Researcher: The site on endoribonuclease YbeY from Candidatus Yanofskybacteria mixes acidic side chains with exposed hydrophobic ones. How does a 66-residue minibinder cover such a surface, when burying a charge costs it its water?

The target sequence is: MLDLVFENQTGDVPPADGWSEEFFRSVIEQAGNQLGLANKKIELGLYLVLPERSQELNKQYRQKDKPTDVLSFPLNEHGLEEYGILPLGDIFICLEVAQQQANEMNIPPNQELARLAVHGLLHLLGYDHELSSVEEKKMIDLQEKILEAIFKNLNI

The starting binder is: RELSDEEFVALQREAARAARRNPELWPVSFEFRELVEGISVDDVLADPERKRERAAFFRYLLEEAQ

Folding the sequences together gives this model.
């Protein structure tokens, strides 16, 4: 089960088959299924933001005064396992940065946005607290395996 | 008068959703995160004063989301 709060704060209207709430819900549900989380009530916030908001968050919480493509804020809440609840936290994606990155890599924006959402999810699950290059490669390999299935299922 | 454990947990989850629903209220959402940081809900349930204080904050968050 997925309890997703989605907000598009950019003012941009998604394309017909684009980065809507339904799109991100499907991406996260499929990733959660592949990660073995289908039996949990996943609680997650996902926000599309303007560069100014991304920069504010990055400055305040990462001490970097610039926009970035994705920021993840894990929620360190305990004792909810008995209620079947998995309170993951919040993901902030800067839409403009993501679109720029997609254009630079010559890939569809939906693929890059899905990649950033899955990346953020894995961070919330704790895959990013290791500093070794081996652990980072394992996270990236898992991420791309998950995305391959998602791209096929969503025909993107 | 006093919330049951189930009622308290339900109120807390509603407050978490409300805090997420309005990202423009990021300081309020962050206040929720600071409140729950590193704390087991069981410890709150065992402390009637803390339980009351948190219930009041959660109700405040729900009112602000409306």
């Amino acid at each position: 089960m997925l309890d997703l709060v989605f907000e598009n704060q950019t003012g941009d209207v998604p394309p017909a088959d684009g980065w809507s709430e339904e799109f991100f819900r499907s991406v996260i549900e499929q990733a959660g299924n592949q990660l073995g989380l289908a039996n949990k009530k996943i609680e997650l916030g996902l926000y599309l933001v303007l560069p100014e908001r991304s920069q504010e968050l990055n400055k305040q919480y990462r001490q970097k005064d610039k926009p970035t493509d994705v920021l993840s804020f894990p929620l360190n809440e305990h004792g909810l396992e008995e209620y079947g609840i998995l309170p993951l936290g919040d993901i902030f994606i800067c839409l403009e940065v993501a679109q720029q990155q997609a254009n630079e890599m010559n890939i569809p924006p939906n693929q890059e946005l899905a990649r950033l959402a899955v990346h953020g999810l894995l961070h919330l699950l704790g895959y990013d607290h290791e500093l070794s290059s081996v652990e980072e490669k394992k996270m990236i390999d898992l991420q791309e395996k998950i995305l391959e299935a998602i791209f096929k299922n969503l025909n993107i | 008068r006093e919330l049951s454990d189930e009622e308290f947990v339900a109120l807390q989850r509603e407050a978490a959703r409300a805090a997420r629903r309005n990202p423009e209220l990021w300081p309020v959402s962050f206040e929720f995160r600071e409140l729950v940081e590193g704390i087991s809900v069981d410890d709150v349930l065992a402390d009637p004063e803390r339980k009351r204080e948190r219930a009041a904050f959660f109700r405040y968050l729900l009112e602000e989301a409306q």

Modeller: Its first two helices lie against the target's strands and an adjoining loop, which the binder then follows with backbone hydrogen bonds. All structures and binding effects here are computed, not measured.

Researcher: After R20P/G38P, does binding to the target go down?

Modeller: Yes, predicted binding falls sharply. Binder R20 pairs with target D90, and binder G38 makes a backbone hydrogen bond to target N76. The mutant cannot be placed reliably. Proline lacks an amide hydrogen and restricts the backbone, so either mutation could distort the binder.

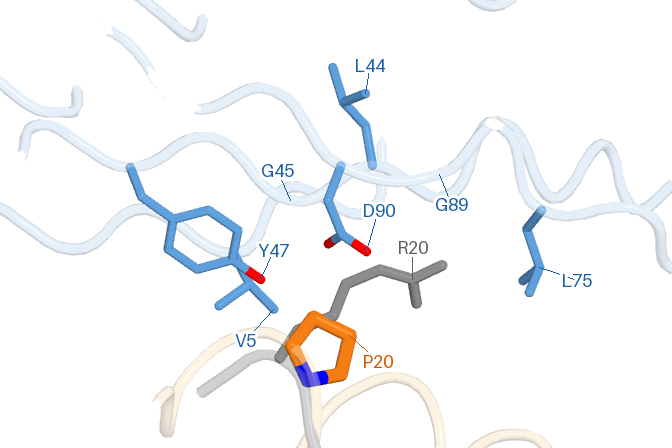
R20P overlaid on the earlier pose near target V5, Y47 and D90, with the old side chain gray, the new one orange and target residues blue. Dashes in these pictures mark polar contacts in a single prediction; the discussion ignores those that don't recur across predictions.

Researcher: Would F32I/V36L count as affinity-maturing?

Modeller: No, predicted affinity stays about flat, so the starting design stands. In helix 2, binder F32 only grazes the target, and I32 makes no lasting contact. Binder V36 rests against target L75 and E77, whereas L36 skims N76 and E77. Contacts gained and lost elsewhere may cancel.

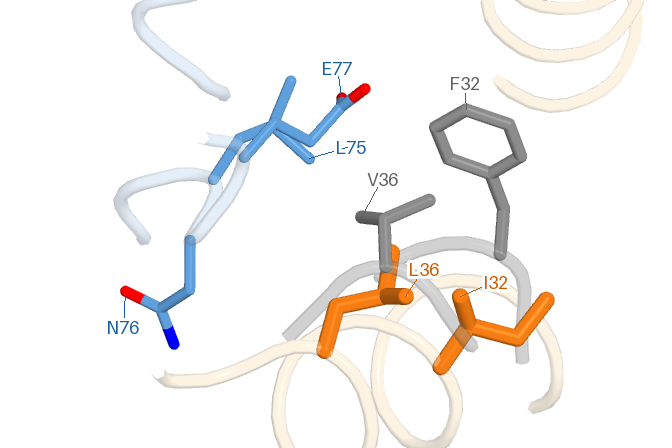
F32I/V36L beside target L75, N76 and E77.

Researcher: Would E34R/D42H raise or lower binding?

Modeller: Raise it, the predictions say, and both mutations carry forward. Binder D42, in helix 3, sits near the like charge of target E82, while H42 lies against that glutamate and hydrogen-bonds to the target G79 backbone. Relieved repulsion is a plausible reason. Binder position 34 has no stable contact either way, though its charge reversal may also help.

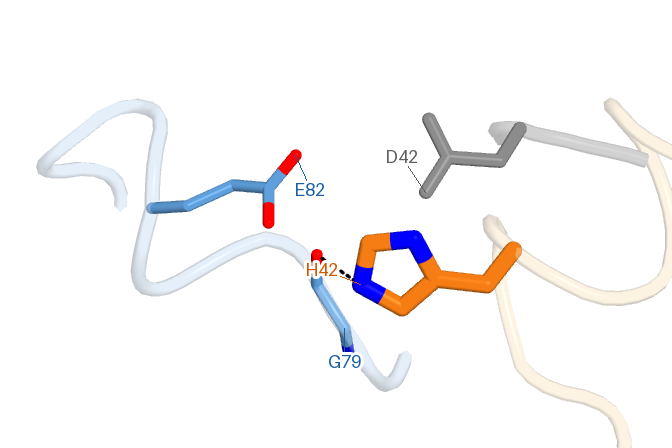
D42H with target G79 and E82.

Researcher: If F30L/H42E were made, would binding suffer?

Modeller: Yes, it is predicted to suffer. Binder F30 nestles against target Y61, F73 and F92, while the smaller leucine only brushes Y61. Binder E42 gives up the histidine's contacts and returns a negative charge beside target E82. Both probably cost something.

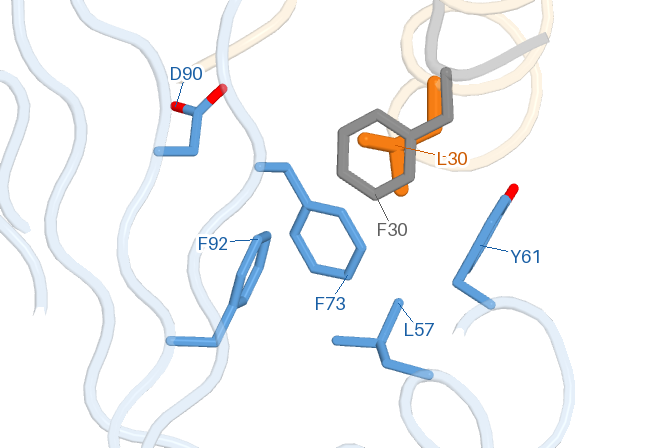
F30L near target Y61, F73 and F92.

Researcher: Does binding go down after R13H/R20I?

Modeller: Yes, modelled binding goes down. In helix 1, H13 trades salt bridges with target E43 and E77 for a hydrogen bond to E43. Binder I20 finds hydrophobic partners in target L44, L75 and P87 but loses the bridge to D90. The new packing apparently fails to repay the lost charge pairing.

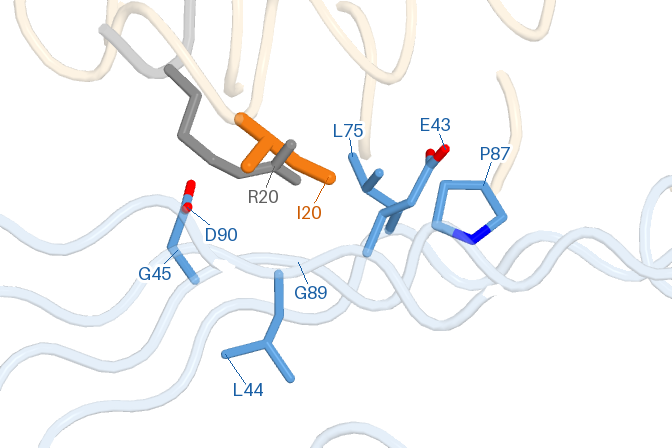
R20I among target E43, L44, L75, P87 and D90.

Researcher: Would R17Y/W26K mature affinity?

Modeller: No, it severely erodes predicted affinity and leaves no trustworthy bound structure. Binder R17 pairs with target D3, and binder W26 lies against target Y47 and F92. Tyrosine lacks the charge and lysine the broad ring, so either loss could be responsible.

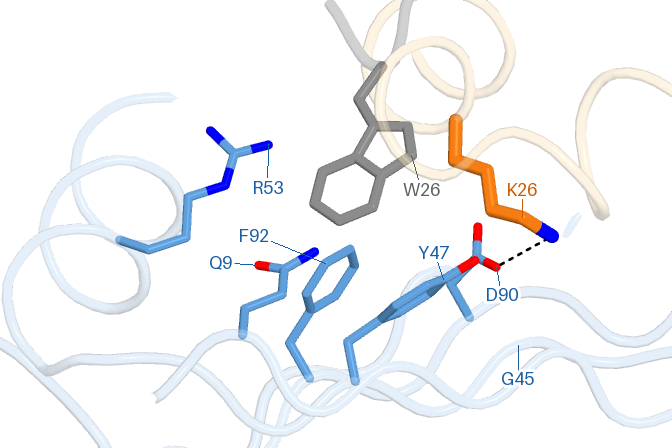
W26K near target Y47, D90 and F92.

Researcher: Relative to the best design so far, would W26V/V41Y raise or lower binding?

Modeller: Lower it greatly, by prediction, with the binder's position again uncertain. Valine probably cannot span the aromatic patch that binder W26 covers. Tyrosine might also crowd target G79 and L80, where binder V41 fits while its backbone bonds to target H78.

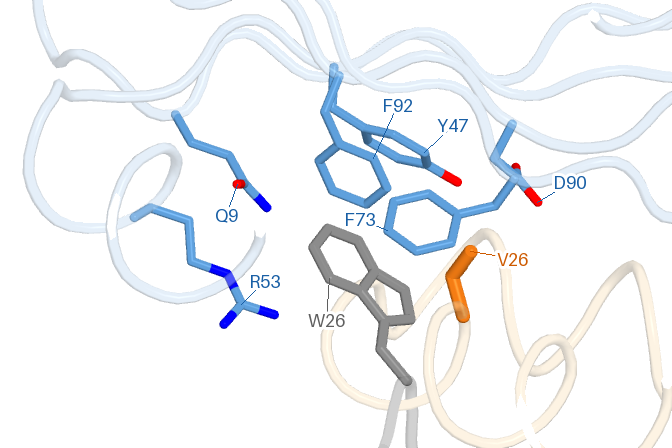
W26V near target Y47, F73 and F92.

Researcher: Would binding suffer with R13V/A15G?

Modeller: No, predicted binding actually improves greatly, making this the best design so far. Binder R13 bridges to target E43 and E77, whereas V13 hardly reaches the target, and binder position 15 has no lasting contact before or after. Binder R20 now pairs with target E43, so a shorter neighbour may let it settle differently. The contacts do not fully explain so large a gain.

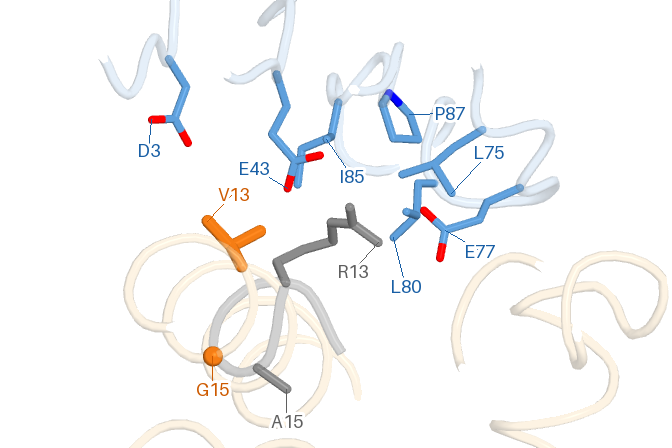
R13V/A15G with target D3, E43, E77 and I85.

Researcher: Is L35A/V36T an affinity-maturing change?

Modeller: Yes, it matures predicted affinity, and both mutations are kept. In this background, neither helix 2 position holds a steady contact, before or after. Elsewhere, binder R54 gains a salt bridge to target E77 and binder R34 eases off target L75. The benefit seems indirect, and its cause is unclear.

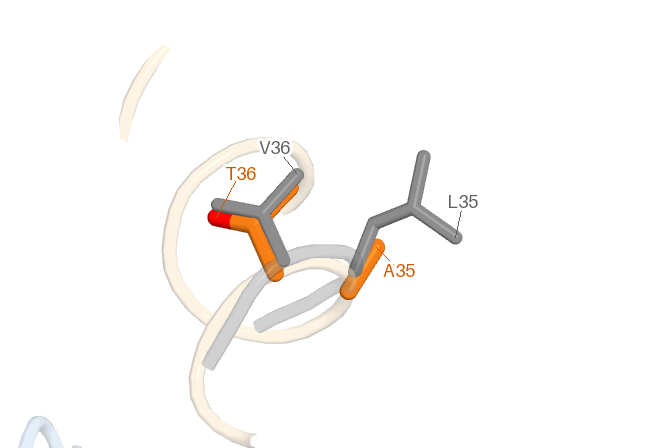
L35A/V36T, with no target residue close enough to draw.

Researcher: Should R17M/E37F raise or lower binding?

Modeller: It is expected to lower it substantially. Binder M17 still touches target D3 and V5 but cannot form arginine's salt bridge with D3. Binder F37 lies against target L75 and N76 without glutamate's hydrogen bond to the N76 backbone. Nonpolar contact seems a poor substitute at one or both sites.

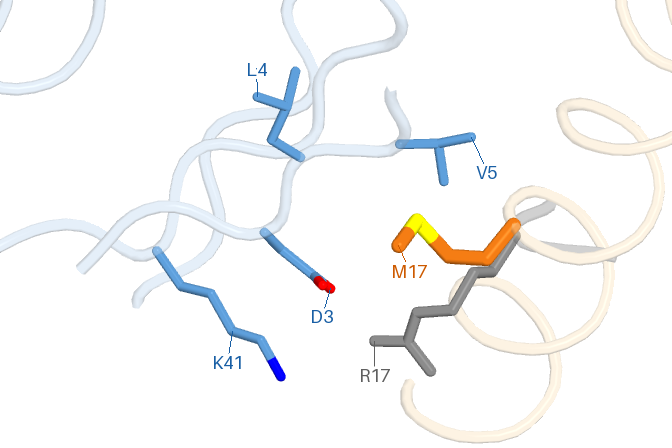
R17M beside target D3, V5 and K41.

Researcher: If F30R/R33K were made, would binding suffer?

Modeller: Yes, computed binding suffers badly. Binder F30 now covers target Y61, F73 and L75. Arginine there hydrogen-bonds to the backbone of target F73 and P74 but keeps only the F73 packing. Binder K33 stays against target L75 and E77, yet loses the salt bridges to E43 and E77. Either loss could contribute.

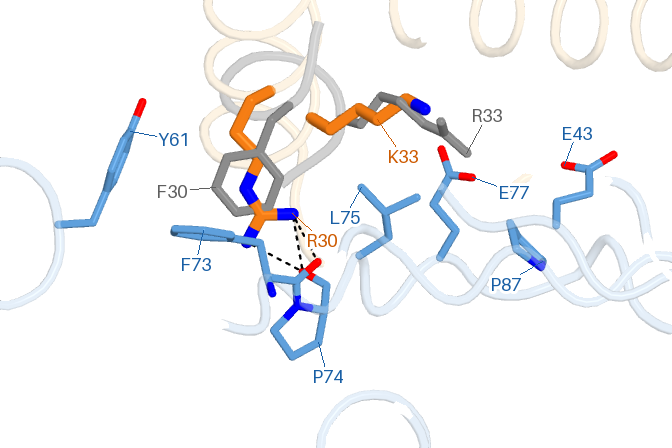
F30R/R33K with target E43, Y61, F73, P74 and E77.

Researcher: After V9W/R33F, does binding go down?

Modeller: Yes, predicted binding drops steeply, and no dependable complex emerges. Binder V9, in helix 1, tucks against target L80 and Y83, where tryptophan may be too bulky. Phenylalanine at binder position 33 offers no charge to target E43 and E77.

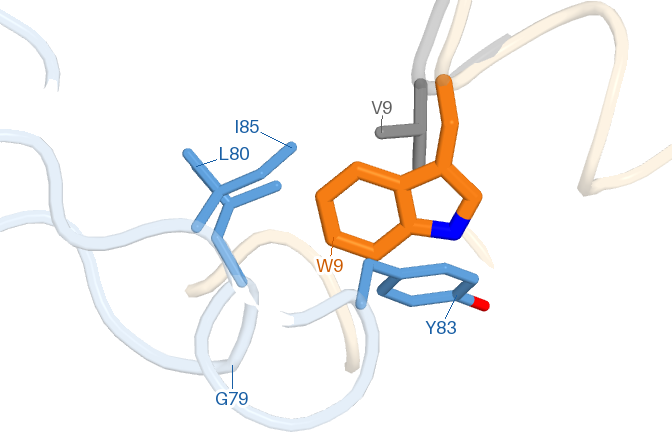
V9W overlaid on the earlier pose near target L80, Y83 and I85.

Researcher: Would W26I/H42M be considered affinity-maturing?

Modeller: No, modelled affinity erodes heavily, and the mutant has no reliable placement. In the best design so far, W26 contacts target L57, Y61, F73 and F92 and hydrogen-bonds to D90. Isoleucine has neither that reach nor the ring NH, which may explain the loss, although binder M42 also cannot replace histidine's hydrogen bond to target E82.

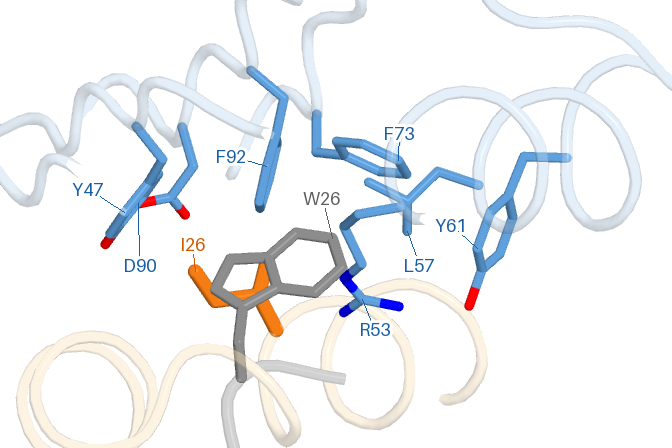
W26I among target L57, Y61, F73, D90 and F92.

Researcher: Would P27I/S40H raise or lower binding?

Modeller: Neither; predicted binding is about unchanged, and the pair is not kept. Binder position 27 only skims target R53 and Y61 with either side chain. In the binder's loop, H40 retains serine's contact with target H78 and adds G79. Both positions appear to have some latitude.

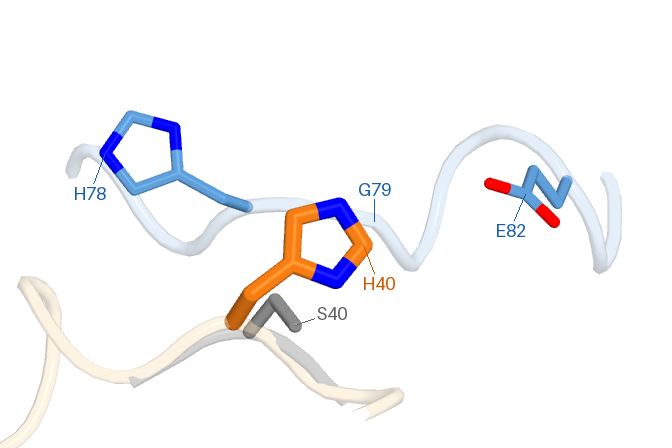
S40H beside target H78, G79 and E82.

Researcher: Would binding suffer from P23N/R33I?

Modeller: Yes, it is expected to suffer. Binder N23, in a loop, keeps the backbone hydrogen bond to target R53 and adds a hydrogen bond to Q9. Binder I33 still lies against target L75 and E77 but forms no salt bridges, and binder R20 also loses its bridge to target E43. Leaving that acid unpaired may outweigh the gain.

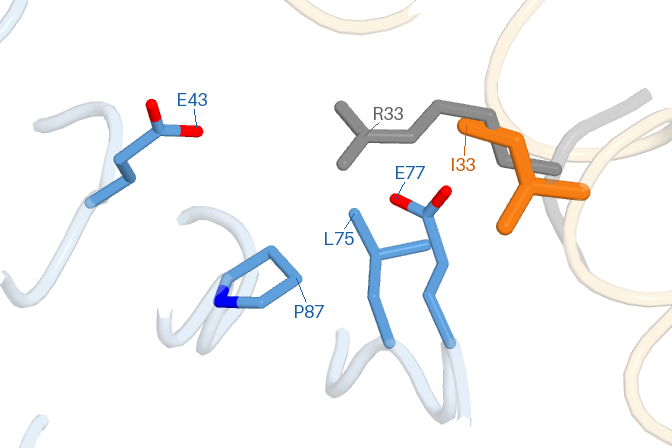
R33I near target E43, L75 and E77.

Researcher: Does binding go down with R33Y/L45Y?

Modeller: Yes, far down in the predictions, with no convincing bound arrangement. Tyrosine cannot reproduce binder R33's charge pairing with target E43 and E77. In helix 3, binder L45 leans on target Y83, where a larger ring might fit poorly. The two effects cannot be separated.

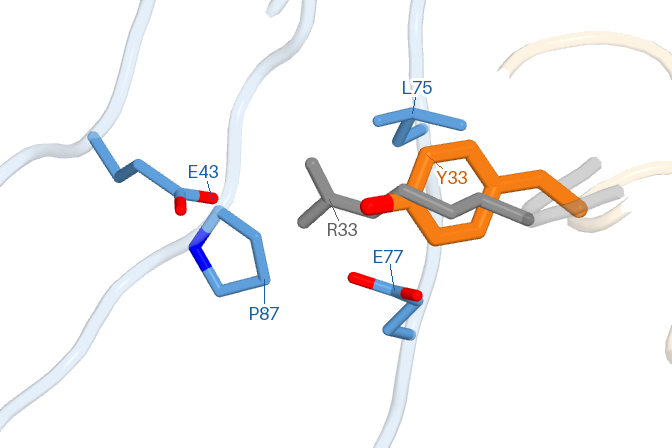
R33Y overlaid on the earlier pose near target E43, L75 and E77.

Researcher: Would R33K/R34Q mature affinity?

Modeller: No, it erodes predicted affinity. Binder K33 keeps a salt bridge to target E77 but not E43, and binder R54 loses its own bridge to target E77. Binder Q34 gives up a positive charge and faint contact with target P74 and L75. Arginine's longer, forked side chain may span both acids better than lysine, though position 34 could contribute.

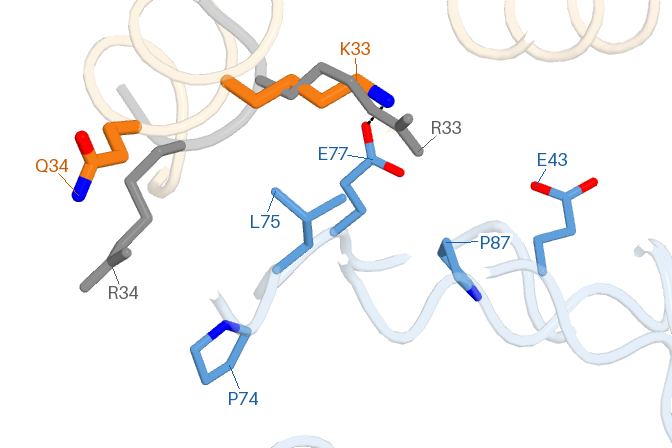
R33K/R34Q with target E43, P74, L75 and E77.

Researcher: Which design ranks highest overall?

Modeller: The one carrying R13V/A15G/E34R/L35A/V36T/D42H, which is predicted to bind far better than the start and has a confidently modelled interface.

Its sequence is: RELSDEEFVALQVEGARAARRNPELWPVSFEFRRATEGISVHDVLADPERKRERAAFFRYLLEEAQ

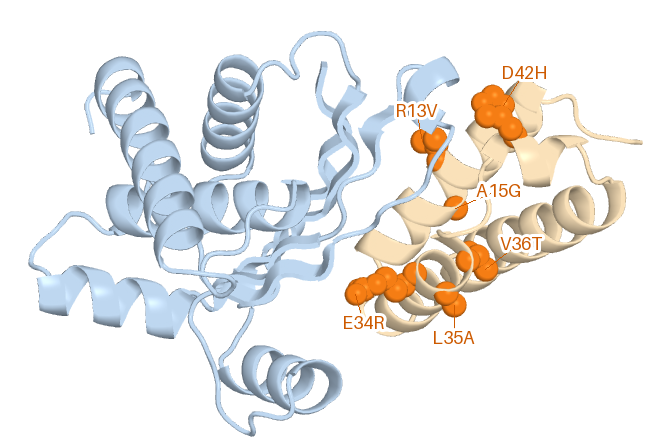
The whole final complex, with the target pale blue, the binder pale orange and side chains that differ from the start as orange spheres.

Researcher: What does this target want from a binder?

Modeller: The predictions favor arginines facing its acids: binder R17 at target D3, binder R20 at target E43 and D90, and binder R33 at target E43 and E77. They also favor aromatic rings, binder W26 and F30, over the patch around target Y61 and F73, with the tryptophan hydrogen-bonding to target D90.

Along the target's loop, binder E37 and the backbone of binder V41 supply hydrogen bonds, while the aliphatic binder residues V9, V41 and L45 cover target L80 and Y83. Designs with histidine at binder position 42 rank above their counterparts with an acid beside target E82. Small residues at binder positions 13, 15, 35 and 36 accompany gains despite little direct contact, so not every salt bridge, binder R13's included, needs preserving.

The predictions disfavor mutants that replace binder W26, F30 or R33, strip the charge from binder R17 or R20, or put prolines into contacting backbone. Large rings at binder positions 9, 41 and 45 are suspect too. Every mutant pairs two mutations, however, so each single-position preference remains an inference.